# Side-chain replacements in a minibinder against PyrR

The target was the bifunctional protein PyrR from Microcystis aeruginosa.

Target sequence: MTPQLIEILSADEIRRTITRLASEVIEKSGDLNNLILIGIYTRGVPLANLIASQIESLEGVKVPVGAIDITFYRDDLDRIKTRTPAKTKMPLDVTGKTVILVDDVIYKGRTIRAAFNAIIEYGRPQKIRLLVLVDRGHRELPIHPDFTGKKLPTAAEEQVKVYLQEIDGKDGVELIK

Starting sequence of the 66-residue minibinder: EFNLYMELYERLEAGEPPAVVLADLKARAARLLEEKRDGPEWVDFLHDYRAFLDAYEEYYEELARQ

Structure prediction before any mutation:
């Protein structure tokens, strides 16, 4: 049985999508000097760097980028929680800042839920917003991205793969049936 | 379609007092938990959301004492 691969976003489409997302962040964030992007490992970090680079190119403002490691909140783990941040890198105090959490794909929201609570261990942001490249939809949890690259409703058994040049050597989004 | 984490920030930006907003959101979270709607993902979300609200409540109470 061979899985079917369907291209959802080409490299050019990802580039254009990242440019659009950066423009939306600029439009809706007010003071860019109060903005911090925080990527969720693994692909949220290079994605956040790409968004920050676009904001700098468009507005001349260097937006700090942090990283959160929430590997202990894997979707298939036991519900007994032990919070031990392994390699979170938070170079800034987030209190009073506008924080944008960045991840590549949202489906059930467990990762995003954990990230919200991890951030407040480092301060009290004035606001936290969510940016994702792909939203798989069909969520009953009350977690909705503020910035979405592509809405792609999928069946439970389907998988979405995001490829970013820095990590994967190519850019793309594929659906695996 | 809604983001409960964002509702806190939007109501504060609209000028509602933090104590009122946080009390209302905590009451809503408690009602949702009591309803036993869904499986463990919903329950885990609501527990995390309540902890998030508690952290902000402590923060704003501390500010008010200064």
């Amino acid at each position: 049985m061979t899985p079917q691969l369907i291209e959802i976003l080409s490299a050019d489409e990802i580039r254009r999508t990242i440019t659009r997302l950066a423009s939306e962040v600029i439009e809706k964030s007010g003071d860019l000097n109060n903005l911090i992007l925080i990527g969720i490992y693994t692909r949220g970090v290079p994605l956040a760097n790409l968004i920050a680079s676009q904001i700098e190119s468009l507005e001349g403002v260097k937006v700090p980028v942090g990283a959160i490691d929430i590997t202990f909140y894997r979707d298939d783990l036991d519900r007994i929680k032990t919070r031990t941040p392994a390699k979170t890198k938070m170079p800034l105090d987030v209190t009073g800042k506008t924080v944008i959490l960045v991840d590549d794909v949202i489906y059930k929201g467990r990762t995003i839920r954990a990230a919200f609570n991890a951030i407040i261990e480092y301060g009290r942001p004035q606001k936290i917003r969510l940016l994702v490249l792909v939203d798989r939809g069909h969520r009953e949890l009350p977690i909705h991205p503020d910035f979405t690259g592509k809405k792609l409703p999928t069946a439970a058994e389907e998988q979405v793969k995001v490829y970013l040049q820095e990590i994967d050597g190519k850019d793309g989004v594929e659906l695996i049936k | 379609e809604f983001n409960l984490y964002m509702e806190l920030y939007e109501r504060l930006e609209a000028g509602e007092p933090p104590a009122v907003v946080l009390a209302d959101l905590k009451a809503r979270a408690a009602r949702l938990l009591e309803e036993k709607r869904d499986g463990p993902e919903w329950v885990d979300f609501l527990h995390d959301y309540r902890a998030f609200l508690d952290a902000y409540e402590e923060y704003y109470e501390e500010l008010a004492r200064q």

Every structure and binding outcome came from a prediction of the interface, not from measurement.

## Round 1: Tyr5→Asn/Phe52→Ser

Under Tyr5→Asn/Phe52→Ser, predicted affinity fell far below that of the parent, meaning the best design so far, here the starting sequence. In the parent, Tyr5 on binder helix 1 lay against target Phe116 and Ile143, while Phe52 on helix 3 met target Phe116 and Ile120. The variant could not be placed reliably on PyrR. Two small polar side chains probably left this hydrophobic patch uncovered, although their separate costs could not be judged.

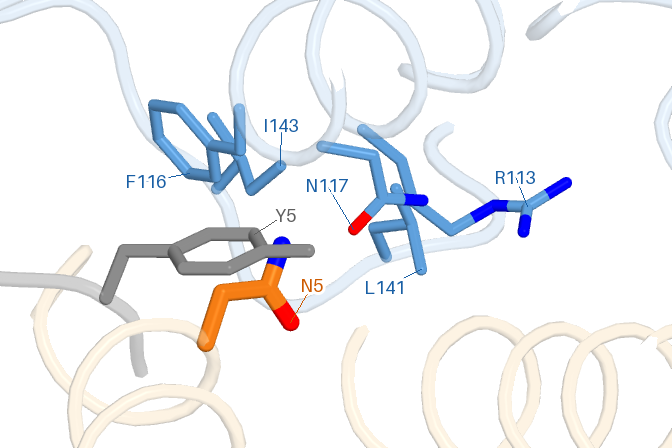
Tyr5→Asn, with the old side chain in gray, the new one in orange, and target residues including Phe116 and Ile143 in blue. Each close-up shows one of several predicted models, with close polar atoms joined by dashes; the discussion ignores those that don't recur across predictions.

## Round 2: Tyr59→Ser

By the model's reckoning, the Tyr59→Ser variant was a far weaker binder than the parent. Tyr59, toward the end of binder helix 3, had rested against Thr95 and Arg124 in the target's loops, and no dependable binding geometry emerged without it. A tyrosine ring offers a broad face to a long arginine side chain, and serine was probably too short to supply that surface.

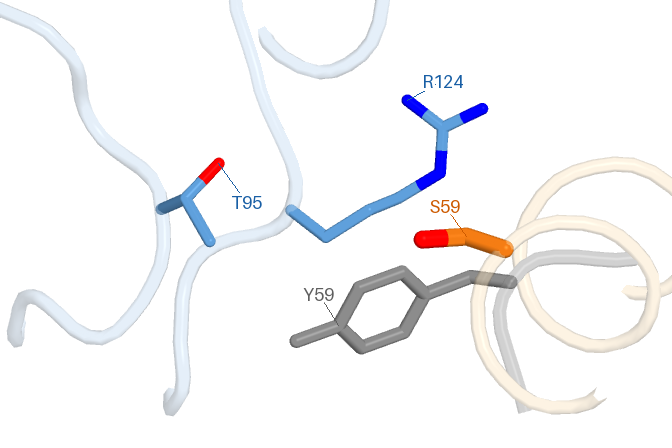
Tyr59→Ser, laid onto the parent's pose, with target Thr95 and Arg124.

## Round 3: Glu1→Ser/Tyr5→Lys

For Glu1→Ser/Tyr5→Lys, computed binding deteriorated sharply relative to the parent. Glu1, at the binder's N terminus, had only grazed target His144, whereas Tyr5 had covered target Phe116 and Ile143. The variant's placement was uncertain. Bringing a charged lysine to that nonpolar surface was the likelier cause, consistent with round 1, but neither round changed position 5 alone.

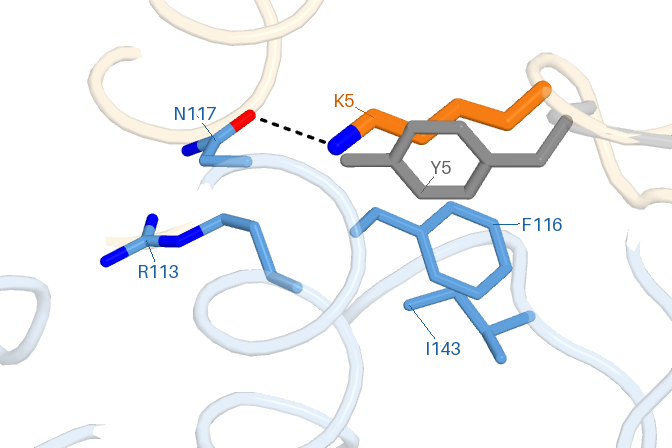
Tyr5→Lys with target Arg113, Phe116, Asn117 and Ile143.

## Round 4: Phe52→Val

With Phe52→Val, the binder's predicted hold on the target loosened. The parent's ring had spanned Phe116 and Ile120 on a target helix, and the valine variant had no well-defined bound position. Because valine is also nonpolar, the result suggested that hydrophobicity alone was insufficient and that the site needed the reach or flat shape of the ring.

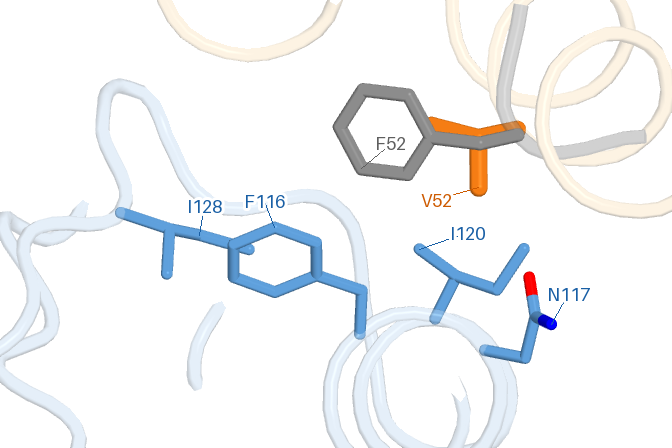
Phe52→Val with target Phe116, Asn117, Ile120 and Ile128.

## Round 5: Glu41→Arg/Phe45→Leu

Under Glu41→Arg/Phe45→Leu, modelled affinity went down steeply. On binder helix 3, Glu41 had formed salt bridges with target Lys108 and Arg110, and Phe45 had nestled among target Arg113, Leu141, Pro142 and Ile143. The new contacts could not be assigned with confidence. Arginine would bring positive charge to an already positive patch, and leucine would fill less space than phenylalanine; either or both could have been responsible.

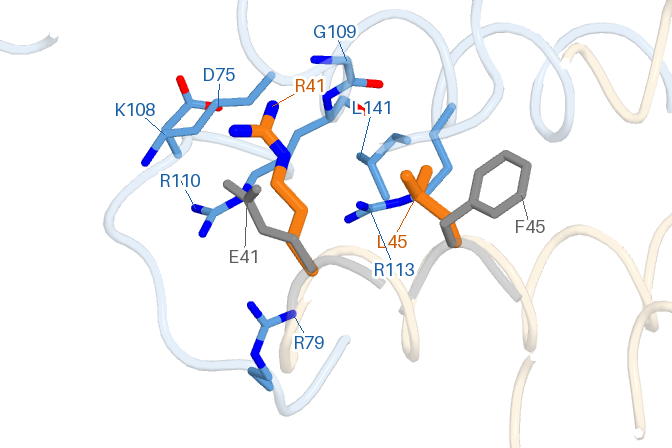
Glu41→Arg/Phe45→Leu, laid onto the parent's pose, with target residues including Lys108, Arg110, Arg113 and Leu141.

## Round 6: Tyr56→Met

The model rated the Tyr56→Met variant a weaker binder than the parent. Tyr56 on binder helix 3 had played two roles, leaning on target Arg124 and hydrogen bonding to the backbone of target Pro125. The variant gave no trustworthy complex. Methionine retains some nonpolar bulk but has neither a ring nor a hydroxyl, so it was unlikely to fill both roles.

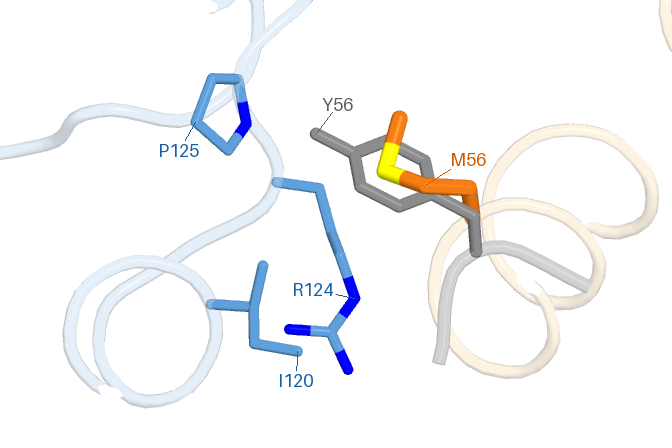
Tyr56→Met with target Ile120, Arg124 and Pro125.

## Round 7: Tyr9→Met

For Tyr9→Met, predicted binding persisted essentially unchanged. Tyr9 on binder helix 1 had lain along target Gln126, Lys127 and Ile128, and methionine kept the latter two contacts. Elsewhere, binder Met6 gained contact with target Phe116 and Ile128, and binder Phe52 also reached Ile128. This repacking may have offset the loss at Gln126, and it appeared that position 9 did not require a ring. The replacement was not carried forward.

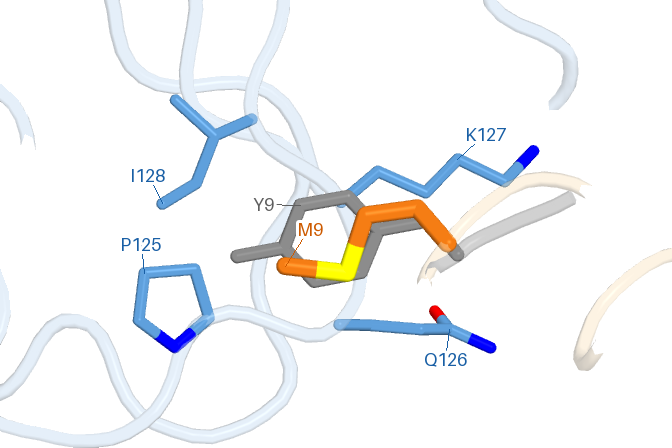
Tyr9→Met with target Pro125, Gln126, Lys127 and Ile128.

## Round 8: Glu1→Leu/Asp48→Gln

With Glu1→Leu/Asp48→Gln, the binder's computed hold was about the same as the parent's. Binder Leu1 settled against target His144, which glutamate had scarcely reached. On helix 3, Gln48 gave up the aspartate's salt bridge to target Arg113 but stayed against that residue, and it hydrogen bonded to target Asn117 through its side chain instead of its backbone. The changes may each have been minor or may have cancelled. The parent was retained.

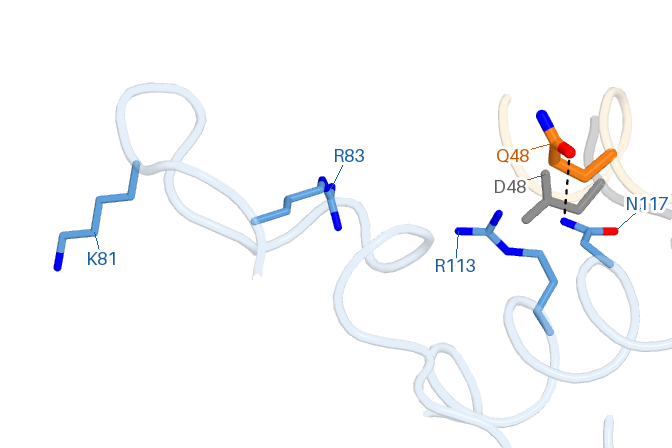
Asp48→Gln with target Lys81, Arg83, Arg113 and Asn117.

## Round 9: Glu13→Arg/Tyr56→His

Under Glu13→Arg/Tyr56→His, expected affinity went down. Glu13 on binder helix 1 had formed a salt bridge with target Lys127, which arginine could not preserve. Histidine at position 56 is shorter than tyrosine and may have failed to reach the backbone of target Pro125. With the variant's orientation unresolved and both residues replaced together, neither explanation could be singled out.

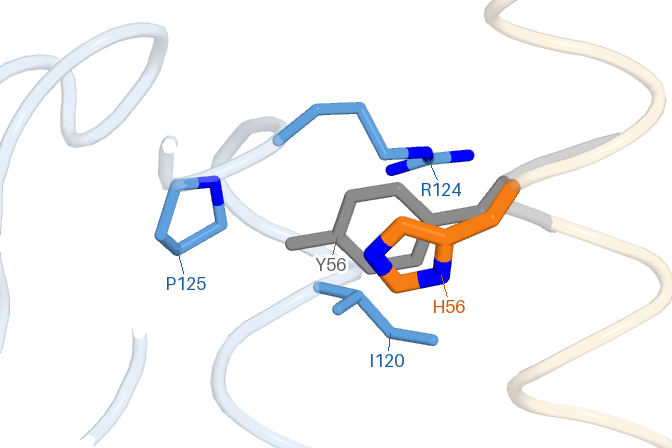
Tyr56→His, laid onto the parent's pose, with target Ile120, Arg124 and Pro125.

## Round 10: Phe45→Arg/Tyr56→Trp

By the model's estimate, the Phe45→Arg/Tyr56→Trp variant was a much weaker binder than the parent. No reliable arrangement of the chains was obtained. In the parent's geometry, binder Arg45 would carry a charge into the nonpolar site formed by target Leu141, Pro142 and Ile143, beside the like-charged Arg113. Binder Trp56 would add bulk near target Arg124 and remove the hydroxyl that had bonded to Pro125. Both were plausible liabilities.

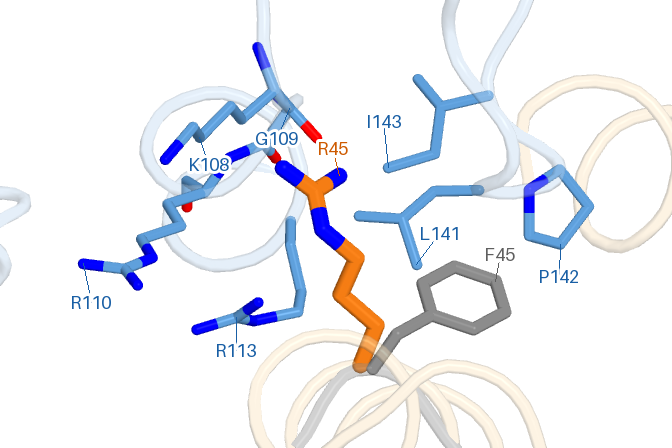
Phe45→Arg, laid onto the parent's pose, with target residues including Arg113, Leu141, Pro142 and Ile143.

## Round 11: Tyr56→Phe

For Tyr56→Phe, modelled binding deteriorated greatly relative to the parent. The replacement removed only the hydroxyl that had hydrogen bonded to the backbone of target Pro125, yet the binder could no longer be positioned with confidence. This pointed to an important role for that bond. However, methionine also lacked the hydroxyl and had cost less, a difference the contacts did not explain.

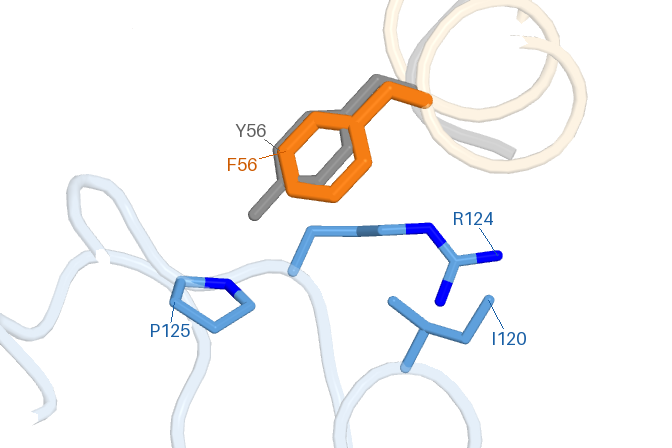
Tyr56→Phe with target Ile120, Arg124 and Pro125.

## Round 12: Phe52→Gln

With Phe52→Gln, the predicted hold on the target loosened severely. A polar amide replaced the ring that had covered target Phe116 and Ile120, and the variant's contacts remained undetermined. The loss exceeded that with valine, which suggested that giving up nonpolar character added to the cost of giving up the ring.

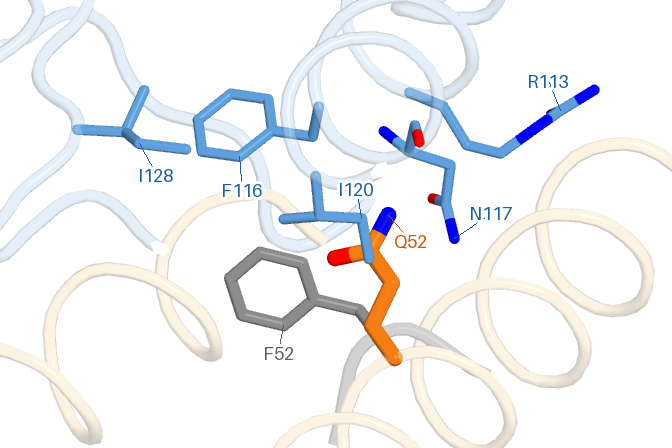
Phe52→Gln, laid onto the parent's pose, with target residues including Phe116, Ile120 and Ile128.

## Round 13: Glu13→Leu/Tyr56→Gln

Under Glu13→Leu/Tyr56→Gln, computed affinity declined. Leucine could not keep the salt bridge to target Lys127. Glutamine can donate a hydrogen bond, but it probably lacked the reach and flat surface with which tyrosine had engaged target Pro125 and Arg124. The complex was too uncertain to confirm this, and the two effects were not separated. The starting design remained the parent.

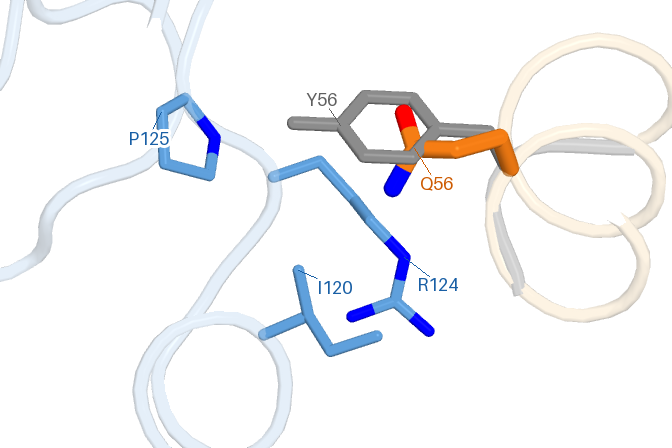
Tyr56→Gln, laid onto the parent's pose, with target Ile120, Arg124 and Pro125.

## Round 14: Met6→Gly

By the model's reckoning, the Met6→Gly variant was a far stronger binder than the parent. Met6 on binder helix 1 had pressed against Lys127 and Arg129 on a target strand, whereas glycine made no persistent contact with PyrR. The contacts alone did not account for the gain, and glycine usually destabilizes helices. One possibility was that methionine had crowded the strand and that its removal let the binder seat better. This variant became the parent.

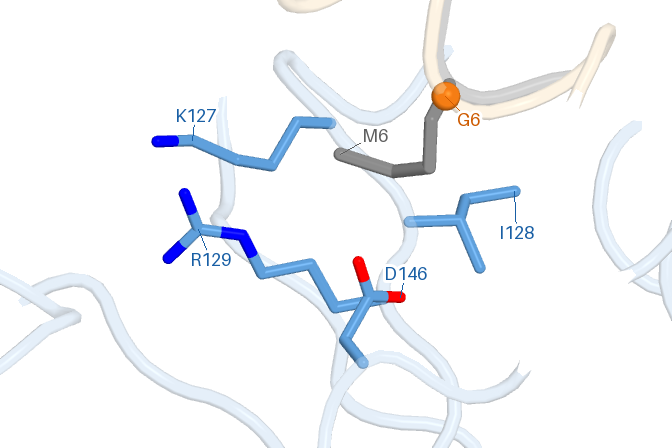
Met6→Gly with target Lys127, Ile128, Arg129 and Asp146.

## Round 15: Phe45→Ser/Asp48→Tyr

For Phe45→Ser/Asp48→Tyr, predicted binding deteriorated sharply relative to the new parent. Binder Ser45 hydrogen bonded to target Arg113 and the Glu140 backbone and still touched Leu141, but it lost the ring's contacts with Pro142 and Ile143. Binder Tyr48 gave up the salt bridge to Arg113 while reaching target Leu77, Ile80 and the backbone of Tyr73. Among other shifts, binder Glu41 paired with Arg113, and binder Tyr59 left target Thr95.

The added contacts apparently did not compensate for the lost aromatic packing and charge pairing, though neither replacement was tested alone. Both were discarded.

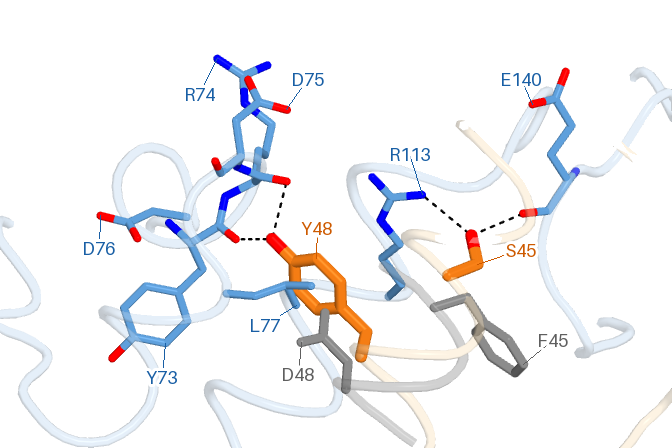
Phe45→Ser/Asp48→Tyr with target residues including Tyr73, Leu77, Arg113 and Glu140.

## Round 16: Leu4→Ala/Glu41→His

With Leu4→Ala/Glu41→His, the binder's modelled hold tightened. Ala4 on helix 1 preserved both the packing and the backbone-to-backbone hydrogen bond with target Pro142, so leucine's extra bulk seemed dispensable. His41 replaced the salt bridge to target Arg110 with a hydrogen bond and close packing. Binder Tyr5 also gained a hydrogen bond to target Asn117, while binder Trp42 and Phe45 lost touch with target Glu140 and Ile143, respectively.

A histidine ring may suit the flat guanidinium group of arginine, but the gain could be credited only to the pair. Both replacements were carried forward.

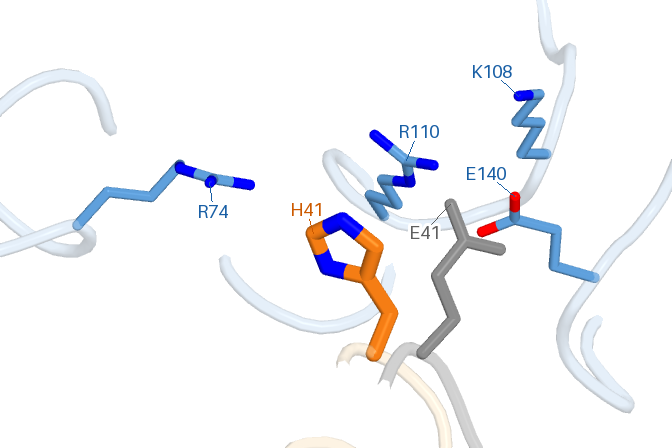
Glu41→His with target Arg74, Lys108, Arg110 and Glu140.

## Round 17: Tyr9→Phe/Glu10→Asp

Under Tyr9→Phe/Glu10→Asp, predicted affinity went up. Binder Phe9 kept tyrosine's contacts with target Gln126, Lys127 and Ile128. Next to it on helix 1, Glu10 had sat near the like-charged target Asp146, whereas the shorter Asp10 formed a salt bridge with target Arg129. Binder Glu13 and Phe52 gained packing against target Lys127 and Ile128, respectively, while Ala4 lost its packing against target Pro142 and Tyr5 its bond to target Asn117.

Exchanging a repulsion for an attraction was a plausible explanation, although a contribution from Phe9 could not be excluded. The variant became the parent.

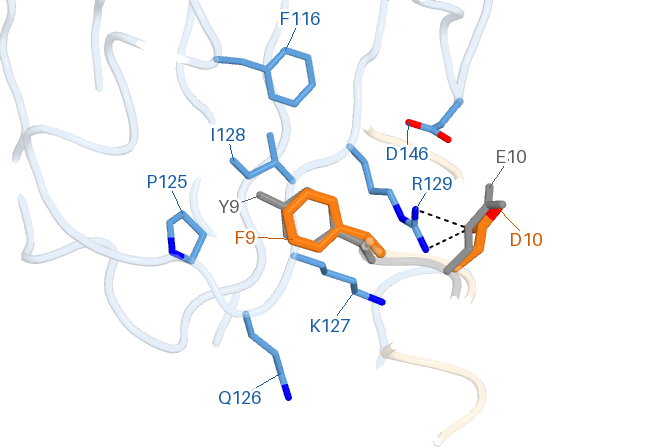
Tyr9→Phe/Glu10→Asp with target residues including Gln126, Lys127, Ile128, Arg129 and Asp146.

## Round 18: Tyr59→Trp

The model judged the Tyr59→Trp variant about as good a binder as the parent. Tryptophan rested against target Thr95 and Arg124, as tyrosine had. Together with the large loss on serine, this suggested that the site needed a broad side chain but not the tyrosine hydroxyl, and that a larger ring added nothing. The parent was kept.

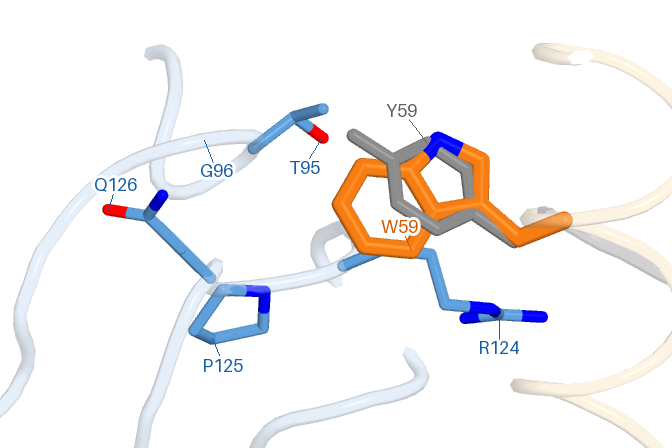
Tyr59→Trp with target residues including Thr95, Gly96 and Arg124.

## Final design: Leu4→Ala/Met6→Gly/Tyr9→Phe/Glu10→Asp/Glu41→His

The best design overall was the round 17 variant. It was predicted to bind far better than the starting design, and its interface was modelled with confidence.

Final sequence: EFNAYGELFDRLEAGEPPAVVLADLKARAARLLEEKRDGPHWVDFLHDYRAFLDAYEEYYEELARQ

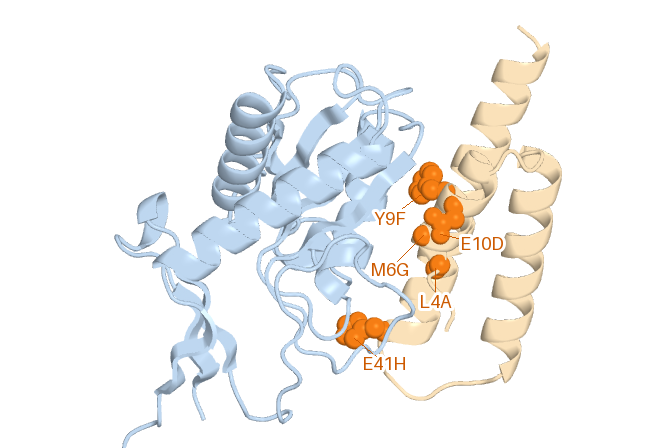
The final complex, with the target in pale blue, the binder in pale orange and the side chains that differ from the start as orange spheres.

## What the predictions favored against PyrR

The predictions favored an aromatic binding face. On binder helix 3, Phe45 met target Arg113, Leu141 and Pro142, and Phe52 covered target Phe116, Ile120 and Ile128. Position 56 did best as tyrosine, with its ring against target Arg124 and its hydroxyl bonded to the Pro125 backbone, while position 59 accepted tyrosine or tryptophan. On helix 1, Tyr5 covered target Phe116 and Ile143, and position 9 tolerated tyrosine, phenylalanine or methionine. The evidence for Tyr5 and Phe45 came only from paired replacements.

Around this face, the preferred design placed Asp10, Glu13 and Asp48 opposite target Arg129, Lys127 and Arg113, and His41 against target Arg110. Not every salt bridge appeared necessary, since paired replacements accommodated neutral side chains at binder positions 41 and 48. Alanine sufficed at position 4, which bonded through its backbone, and glycine was strongly preferred to methionine at position 6.

The predictions disfavored variants with small, polar or charged side chains in place of the rings at binder positions 5, 45, 52 and 59, and every variant that replaced Tyr56. They also suggested, less directly, avoiding positive charge at positions 13 and 41 and an acidic side chain long enough to approach target Asp146.